# Side-chain substitutions in a minibinder against an SMI1-KNR4 protein

The binder covered a surface of the SMI1-KNR4 cell-wall protein from *Calidithermus terrae* made up of a largely nonpolar helix face, an adjoining patch of hydrophobic strand residues and a rim of mostly polar loops. The starting design, a 90-residue minibinder, met this surface with two helices and the loop between them. All structures and outcomes described here were computed by a structure prediction model, and none was tested experimentally.

Target sequence: MTIEERVYGLPTHLFVLYSHDGDQLDCLDCSQEDSPVVAWDNIDKQIIRRLAPSFLQYLEARAARFGELEGA

Starting design: SSLKKYLKFIEREMKATIKRALYAAKNNPELFLENFLKTLFKKYPEFLKEKGVSPEEAEEIVKEMREEAEEIKEEVAKEKEEEEEEEESN

Computed backbone of the complex, before any changes:
């Protein structure tokens, strides 16, 4: 949990929301007004795509998945 | 209902993320969390109302979340002050 703050090479304005085994990080981009969520490729050390235009939309997608998978 | 569980999941994740972010920003001013929080608290009540939550309930939910965020900010500031005092004492 606190280990995310020690990701070498990660821009300081990106905040890790979720780690896919350390290879891809879903990050909140705090430098932009809407705080979009981007995918950081931790191998090539670059942003590779935008996952959601805002944090709230990112959570909506995750909530839909977890609601279906957890059966709650 | 499933809508209520869906919204509760979002609320829980949002609170957890705000807390983690505020602690991560303790020694990292470049995170600029004020923009994130301002935009989030502006958009969240609109999202809740779009999902069918009454305006009154939406405002209450957001008010409670803002209050919790302020409490966390105070906790973080206290921890930072304690860390600085310990460094000065050593």

Each design was made from the best one so far, called the working design. Residues belong to the binder unless identified as the target's.

## Design 1

The variant with Phe9 to Asn and Phe47 to Tyr was predicted to bind more weakly than the starting design. In the first helix, Phe9 had rested against target Arg62, Ala63 and Phe66, whereas Asn9 made only a hydrogen bond to target Glu68. In the second helix, Tyr47 kept the contacts with target Leu56 and Glu60, so lost packing at position 9 seemed the likelier cause.

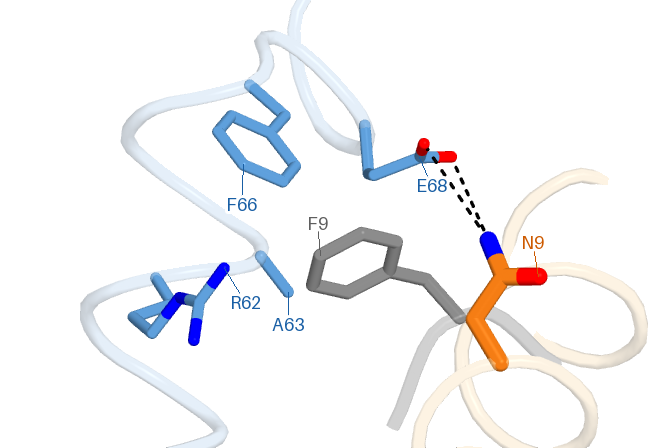
Phe9 to Asn, with the old side chain in gray, the new one in orange and target Arg62, Ala63, Phe66 and Glu68 in blue. Throughout, dashed lines are the polar contacts of just the one model drawn; a bond that most other predictions lack is treated as absent in the text.

## Design 2

With Tyr6 to Arg, Phe32 to Arg and Lys43 to Arg, predicted binding improved. Arg6 kept the tyrosine's contact with target Ala63 but not with Glu60, while positions 32 and 43 still only grazed target Cys30 and Leu56, respectively. These contacts did not explain the gain, although added positive charge may have suited the acidic target. All three substitutions entered the working design.

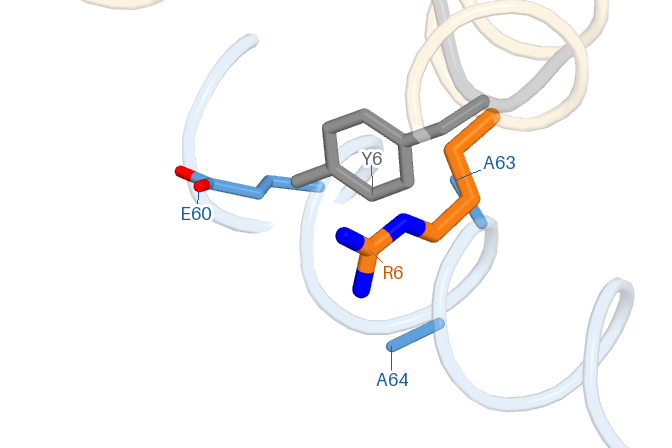
Tyr6 to Arg beside target Glu60, Ala63 and Ala64.

## Design 3

The binder with Lys5 to Ala and Tyr44 to Asp was a far weaker predicted hit than the working design. Ala5 lost a marginal contact with target Glu70. Asp44, in the second helix, still lay against target Leu56, but replacing an aromatic ring with a carboxylate was probably costly beside a leucine. The salt bridge to target Glu60 also passed from binder Lys51 to Arg6.

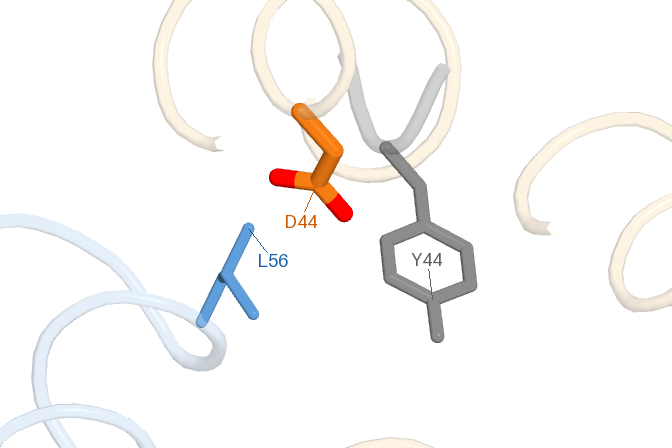
Tyr44 to Asp beside target Leu56.

## Design 4

Arg6 to Tyr with Ala25 to Leu gave a binder expected to be looser than the working design. Tyr6 regained packing against target Glu60 and hydrogen-bonded to it, while position 25 still made no lasting contact. Elsewhere, Ala24 left target Phe15, and Asn28 and Glu30 lost their hydrogen bonds to target Thr12, suggesting that the bulkier leucine disturbed the nearby binder loop.

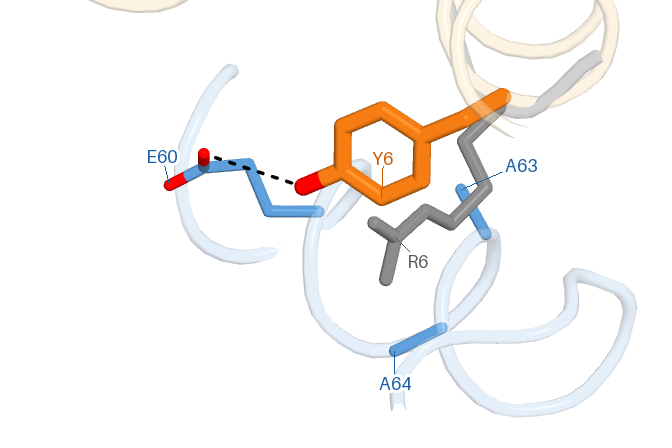
Arg6 to Tyr near target Glu60, Ala63 and Ala64.

## Design 5

Carrying Tyr44 to Met and Phe47 to Glu, the binder fell far short of the working design in modelled binding. Met44 scarcely reached target Leu56, which the tyrosine had covered. Glu47 still touched that leucine and hydrogen-bonded to target Ser54, but lost contact with target Glu60. Removing both rings probably left the leucine less well buried, and the two glutamates may have repelled each other.

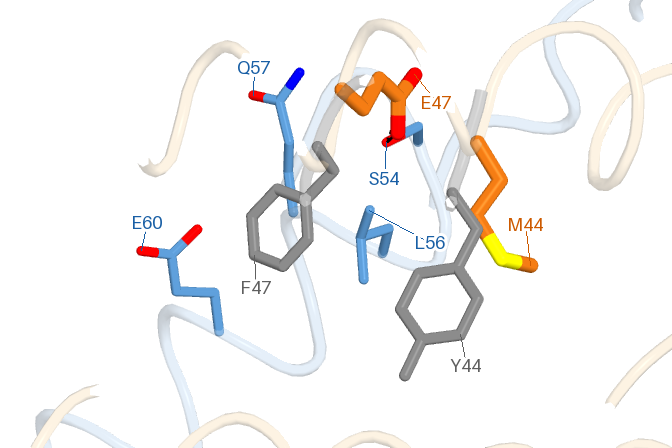
Phe47 to Glu and Tyr44 to Met with target Ser54, Leu56, Gln57 and Glu60.

## Design 6

Phe9 to Ile and Phe36 to Leu were predicted to make the binder stick less tightly. Ile9 retained only target Phe66 as a partner. Phe36, in the second helix, had spanned target Leu28, Ser35 and Phe55, of which the leucine reached only Leu28. Both replacements were hydrophobic, so the loss more likely reflected size and shape.

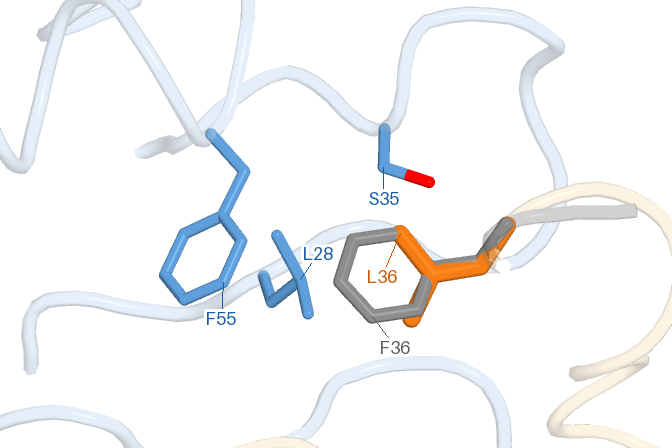
Phe36 to Leu beside target Leu28, Ser35 and Phe55.

## Design 7

For the variant with Arg6 to Tyr and Phe9 to Leu, computed binding was weaker than that of the working design. Position 6 touched target Ala63 either way. Leu9, like isoleucine, kept target Phe66 but lost Arg62 and Ala63. This fitted a preference for a broad ring at position 9, although removing Arg6 may also have contributed.

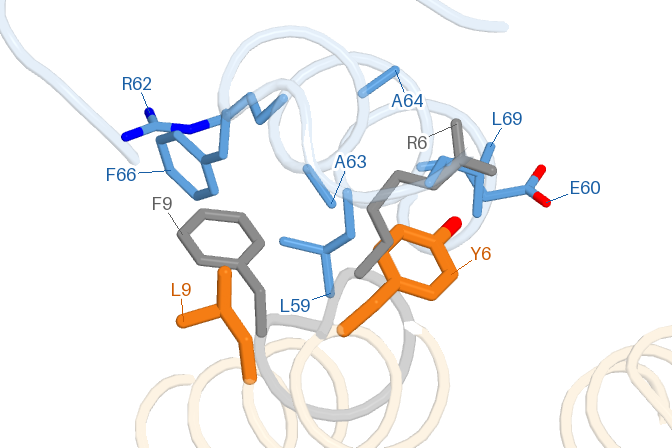
Phe9 to Leu and Arg6 to Tyr with target residues including Glu60, Arg62, Ala63 and Phe66.

## Design 8

With Arg20 to Phe, Leu31 to Phe and Phe36 to Tyr, predicted binding was severely impaired. Phe20, in the first helix, stayed against target Phe15 but could not replace the arginine's hydrogen bond to the backbone of target Val16. In the loop, Phe31 kept target Cys30 but lost His13 and Phe15. Tyr36 retained its predecessor's partners, though nearby Leu40 and Phe47 lost some packing. No single substitution could be blamed.

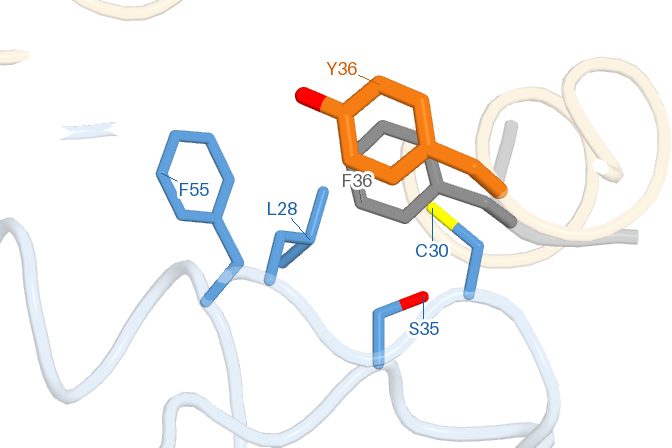
Phe36 to Tyr among target Leu28, Cys30, Ser35 and Phe55.

## Design 9

The binder with Leu31 to Asp and Leu33 to Met was modelled as a weaker hit than the working design. Leu31 had nestled among target His13, Phe15 and Cys30, whereas Asp31 made no stable contact, and the loop's hydrogen bonds to target Thr12 disappeared. Met33 gained packing against target Phe15 and Cys30, apparently too little to replace a hydrophobic anchor in the loop.

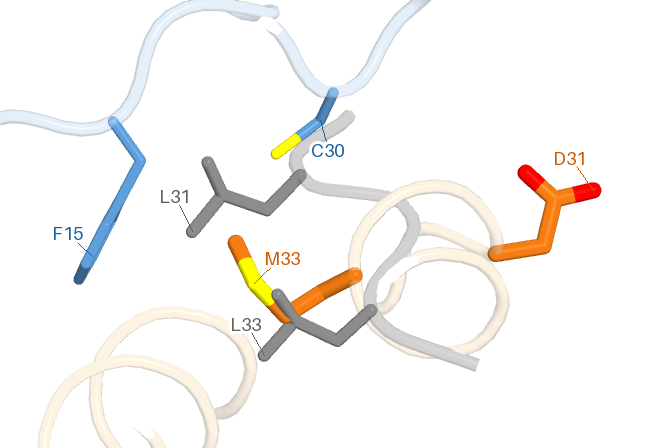
Leu31 to Asp and Leu33 to Met near target Phe15 and Cys30, with the old binder overlaid on the new pose.

## Design 10

Glu13 to Gln, Glu30 to Leu and Phe36 to His gave a binder expected to be much looser than the working design. Gln13 remained against target Leu59, but Leu30 gave up the hydrogen bond to target Thr12. His36 hydrogen-bonded to target Ser35 and the Cys30 backbone while leaving target Leu28 and Phe55. The new polar contacts were probably a poor exchange for hydrophobic burial.

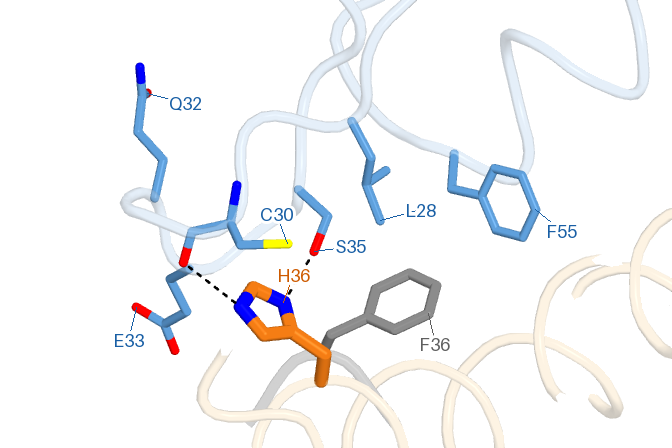
Phe36 to His with target residues including Leu28, Cys30, Ser35 and Phe55.

## Design 11

Carrying Glu13 to Lys, Ala24 to Gly and Leu40 to Phe, the binder greatly underperformed the working design in predicted binding. Lys13 still met target Leu59 despite the reversed charge. Gly24 lost the methyl group that had touched target Phe15 and may have loosened the first helix. In the second helix, Phe40 kept target Leu56 but lost Phe55, suggesting a poorer fit for the ring.

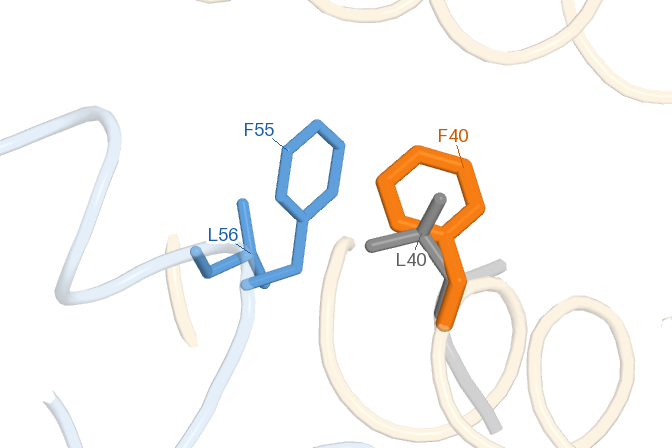
Leu40 to Phe beside target Phe55 and Leu56.

## Design 12

Thr17 to Leu and Lys51 to Arg made the binder stick less tightly in the prediction. Leu17, in the first helix, kept target Phe55 and also reached the target's own Leu17. Arg51 preserved the salt bridge to target Glu60. The contacts did not account for the decline.

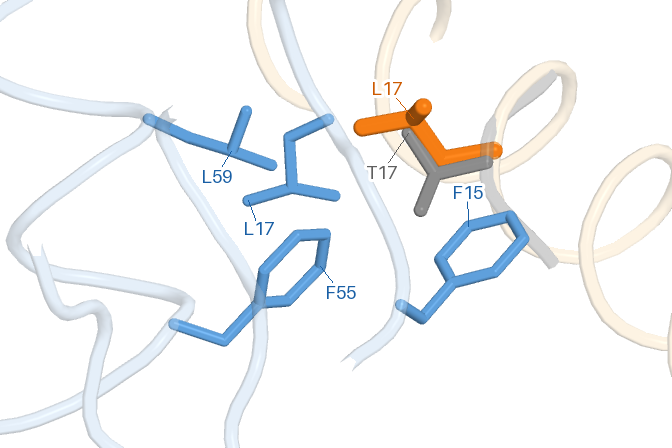
Thr17 to Leu among target Phe15, Leu17, Phe55 and Leu59.

## Design 13

The variant with Thr17 to Phe and Arg20 to Leu was predicted to bind far more weakly than the working design. Phe17 extended beyond target Phe55 to target Phe15, Leu17 and Leu28. Leu20, however, touched target Ile3, giving up the packing against target Phe15 and the hydrogen bond to target Val16. Either the loss of arginine or crowding at position 17 could have outweighed the added contact.

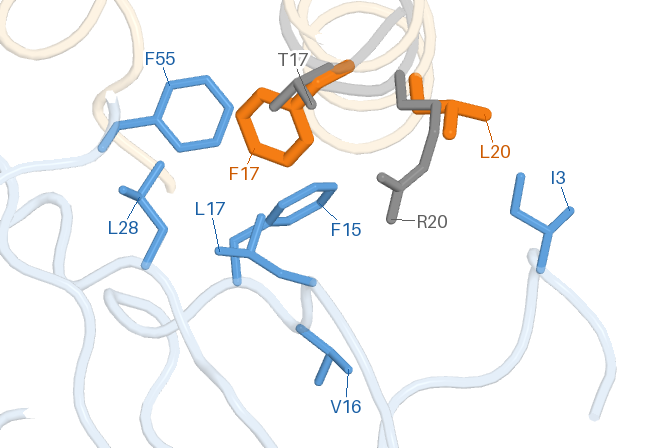
Thr17 to Phe and Arg20 to Leu with target Ile3, Phe15, Val16, Leu17, Leu28 and Phe55.

## Design 14

With Arg32 to Lys and Phe47 to Tyr, computed binding was essentially unchanged, and neither substitution was kept. Lys32 conserved the charge and the faint contact with target Cys30. Tyr47 preserved packing against target Leu56 and Glu60 and added a hydrogen bond to the latter without evident benefit. This tolerance of tyrosine pointed further to Asn9 as the liability in design 1.

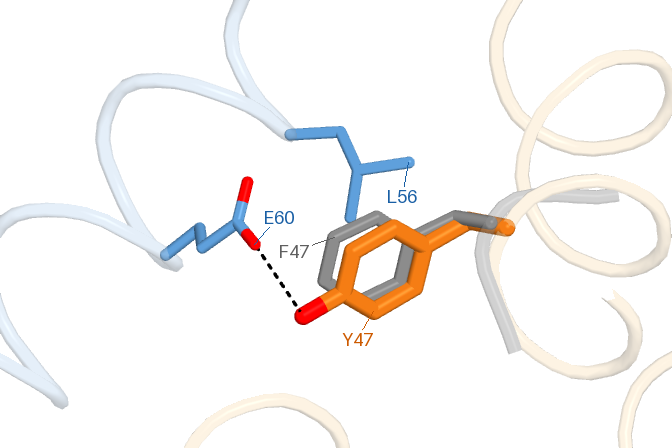
Phe47 to Tyr beside target Leu56 and Glu60.

## Design 15

The binder with Glu13 to Leu, Glu30 to Ser and Leu31 to Ala was a weaker predicted hit than the working design. Leu13 stayed against target Leu59, but both shortened loop residues disengaged, position 30 from target Thr12 and position 31 from target His13, Phe15 and Cys30. Ala21 and Ala24 also left target Phe15. Arg32 settled against target His13, Cys30 and Ser31, apparently without making up the loss.

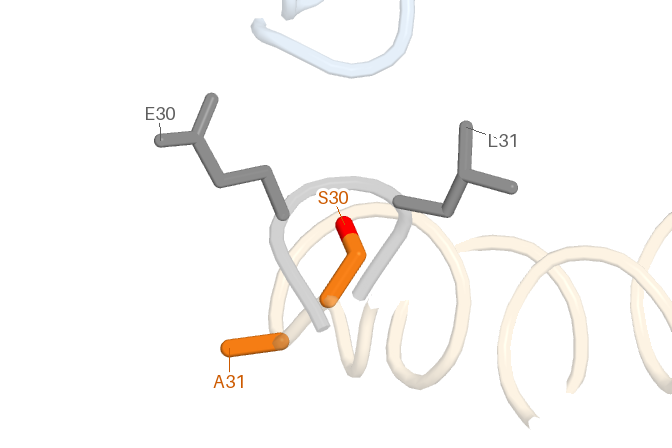
Leu31 to Ala and Glu30 to Ser, with the old binder overlaid on the new pose and no target residue near enough to draw.

## Design 16

Ala21 to Gly, Arg32 to Ile and Leu40 to Tyr gave a binder expected to be far looser than the working design. Gly21 hardly reached target Phe15, Ile32 remained marginal at target Cys30, and Tyr40 lost the leucine's hold on target Phe55 and Leu56. Reduced packing from both helices was a plausible cause, perhaps compounded by glycine's flexibility.

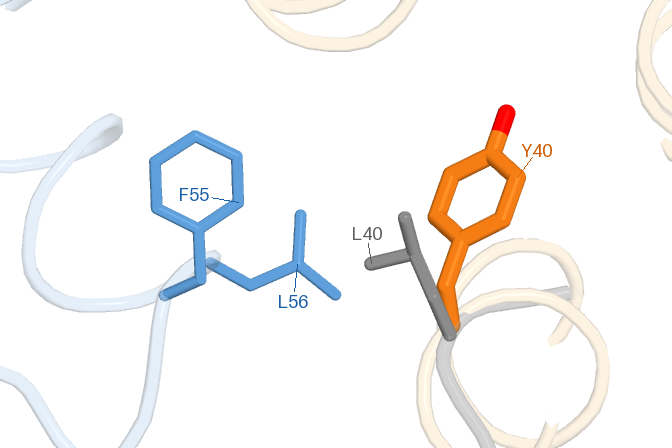
Leu40 to Tyr near target Phe55 and Leu56.

## Design 17

Carrying Ala21 to Leu and Arg43 to Glu, the binder outperformed the working design in predicted binding. Leu21 offered target Phe15 a larger nonpolar side chain. Whereas Arg43 had only brushed target Leu56, Glu43 packed against it and hydrogen-bonded to target Ser54. Arg32 and Asn35 gained hydrogen bonds to the target backbone at Cys30 and Glu33, although Leu40 left target Phe55. Either substitution could have driven the gain, and both were carried forward.

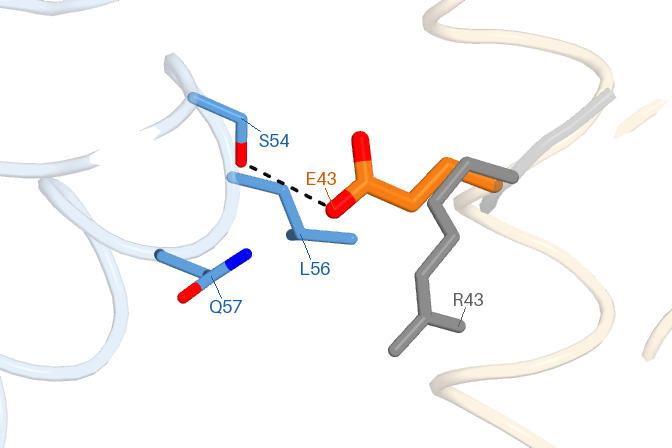
Arg43 to Glu beside target Ser54, Leu56 and Gln57.

## Design 18

Ile10 to Trp, Leu21 to Val and Ala24 to Met were predicted to make the binder stick much less tightly than the new working design. In the first helix, Trp10 kept target Leu59 and Ala63 but lost Glu60, while positions 21 and 24 still met target Phe15. The loop lost contacts with target Thr12 and His13, suggesting that added bulk had shifted the binder.

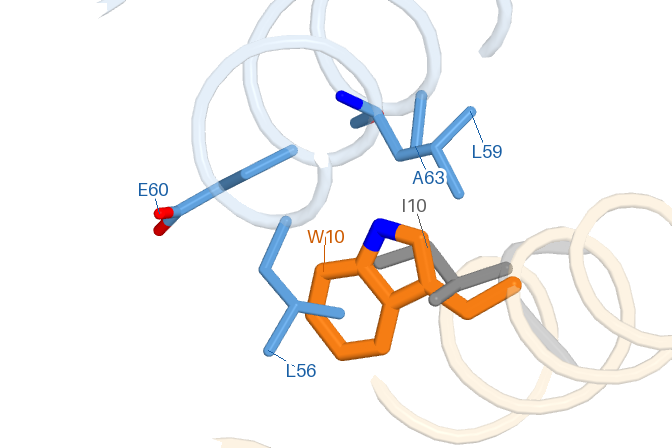
Ile10 to Trp with target Leu56, Leu59, Glu60 and Ala63.

## The final design and the target's preferences

Design 17 was the best overall, with a confidently modelled interface and stronger predicted binding than the start. Its net substitutions were Tyr6 to Arg, Ala21 to Leu, Phe32 to Arg and Lys43 to Glu.

Final design: SSLKKRLKFIEREMKATIKRLLYAAKNNPELRLENFLKTLFKEYPEFLKEKGVSPEEAEEIVKEMREEAEEIKEEVAKEKEEEEEEEESN

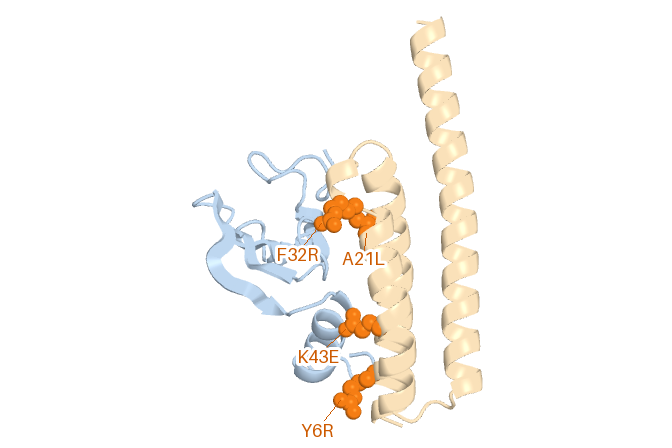
The final complex, with the target in pale blue, the binder in pale orange and side chains that differ from the start as orange spheres.

Because substitutions were always combined, preferences at single positions remained inferences. Along the target helix, the predictions favored aromatic rings at binder positions 9, 44 and 47, with Ile10 and Met14 covering target Leu59. Over the strands, they favored Phe36 bridging target Leu28 and Phe55, and Leu21, Ala24 and Leu31 surrounding target Phe15.

At the rim, the favored design had polar side chains with specific partners: Arg20 with target Glu4 and the Val16 backbone, Asn28 and Glu30 with target Thr12, Glu43 with target Ser54, and Lys51 with target Glu60. It also carried positive charge at positions 6 and 32.

The predictions disfavored designs with acidic residues at 31, 44 or 47, glycine at 21 or 24, smaller side chains at 9 or 36, nonpolar replacements for Arg20, or added bulk at 10, 17 or 40, even when those designs made new contacts.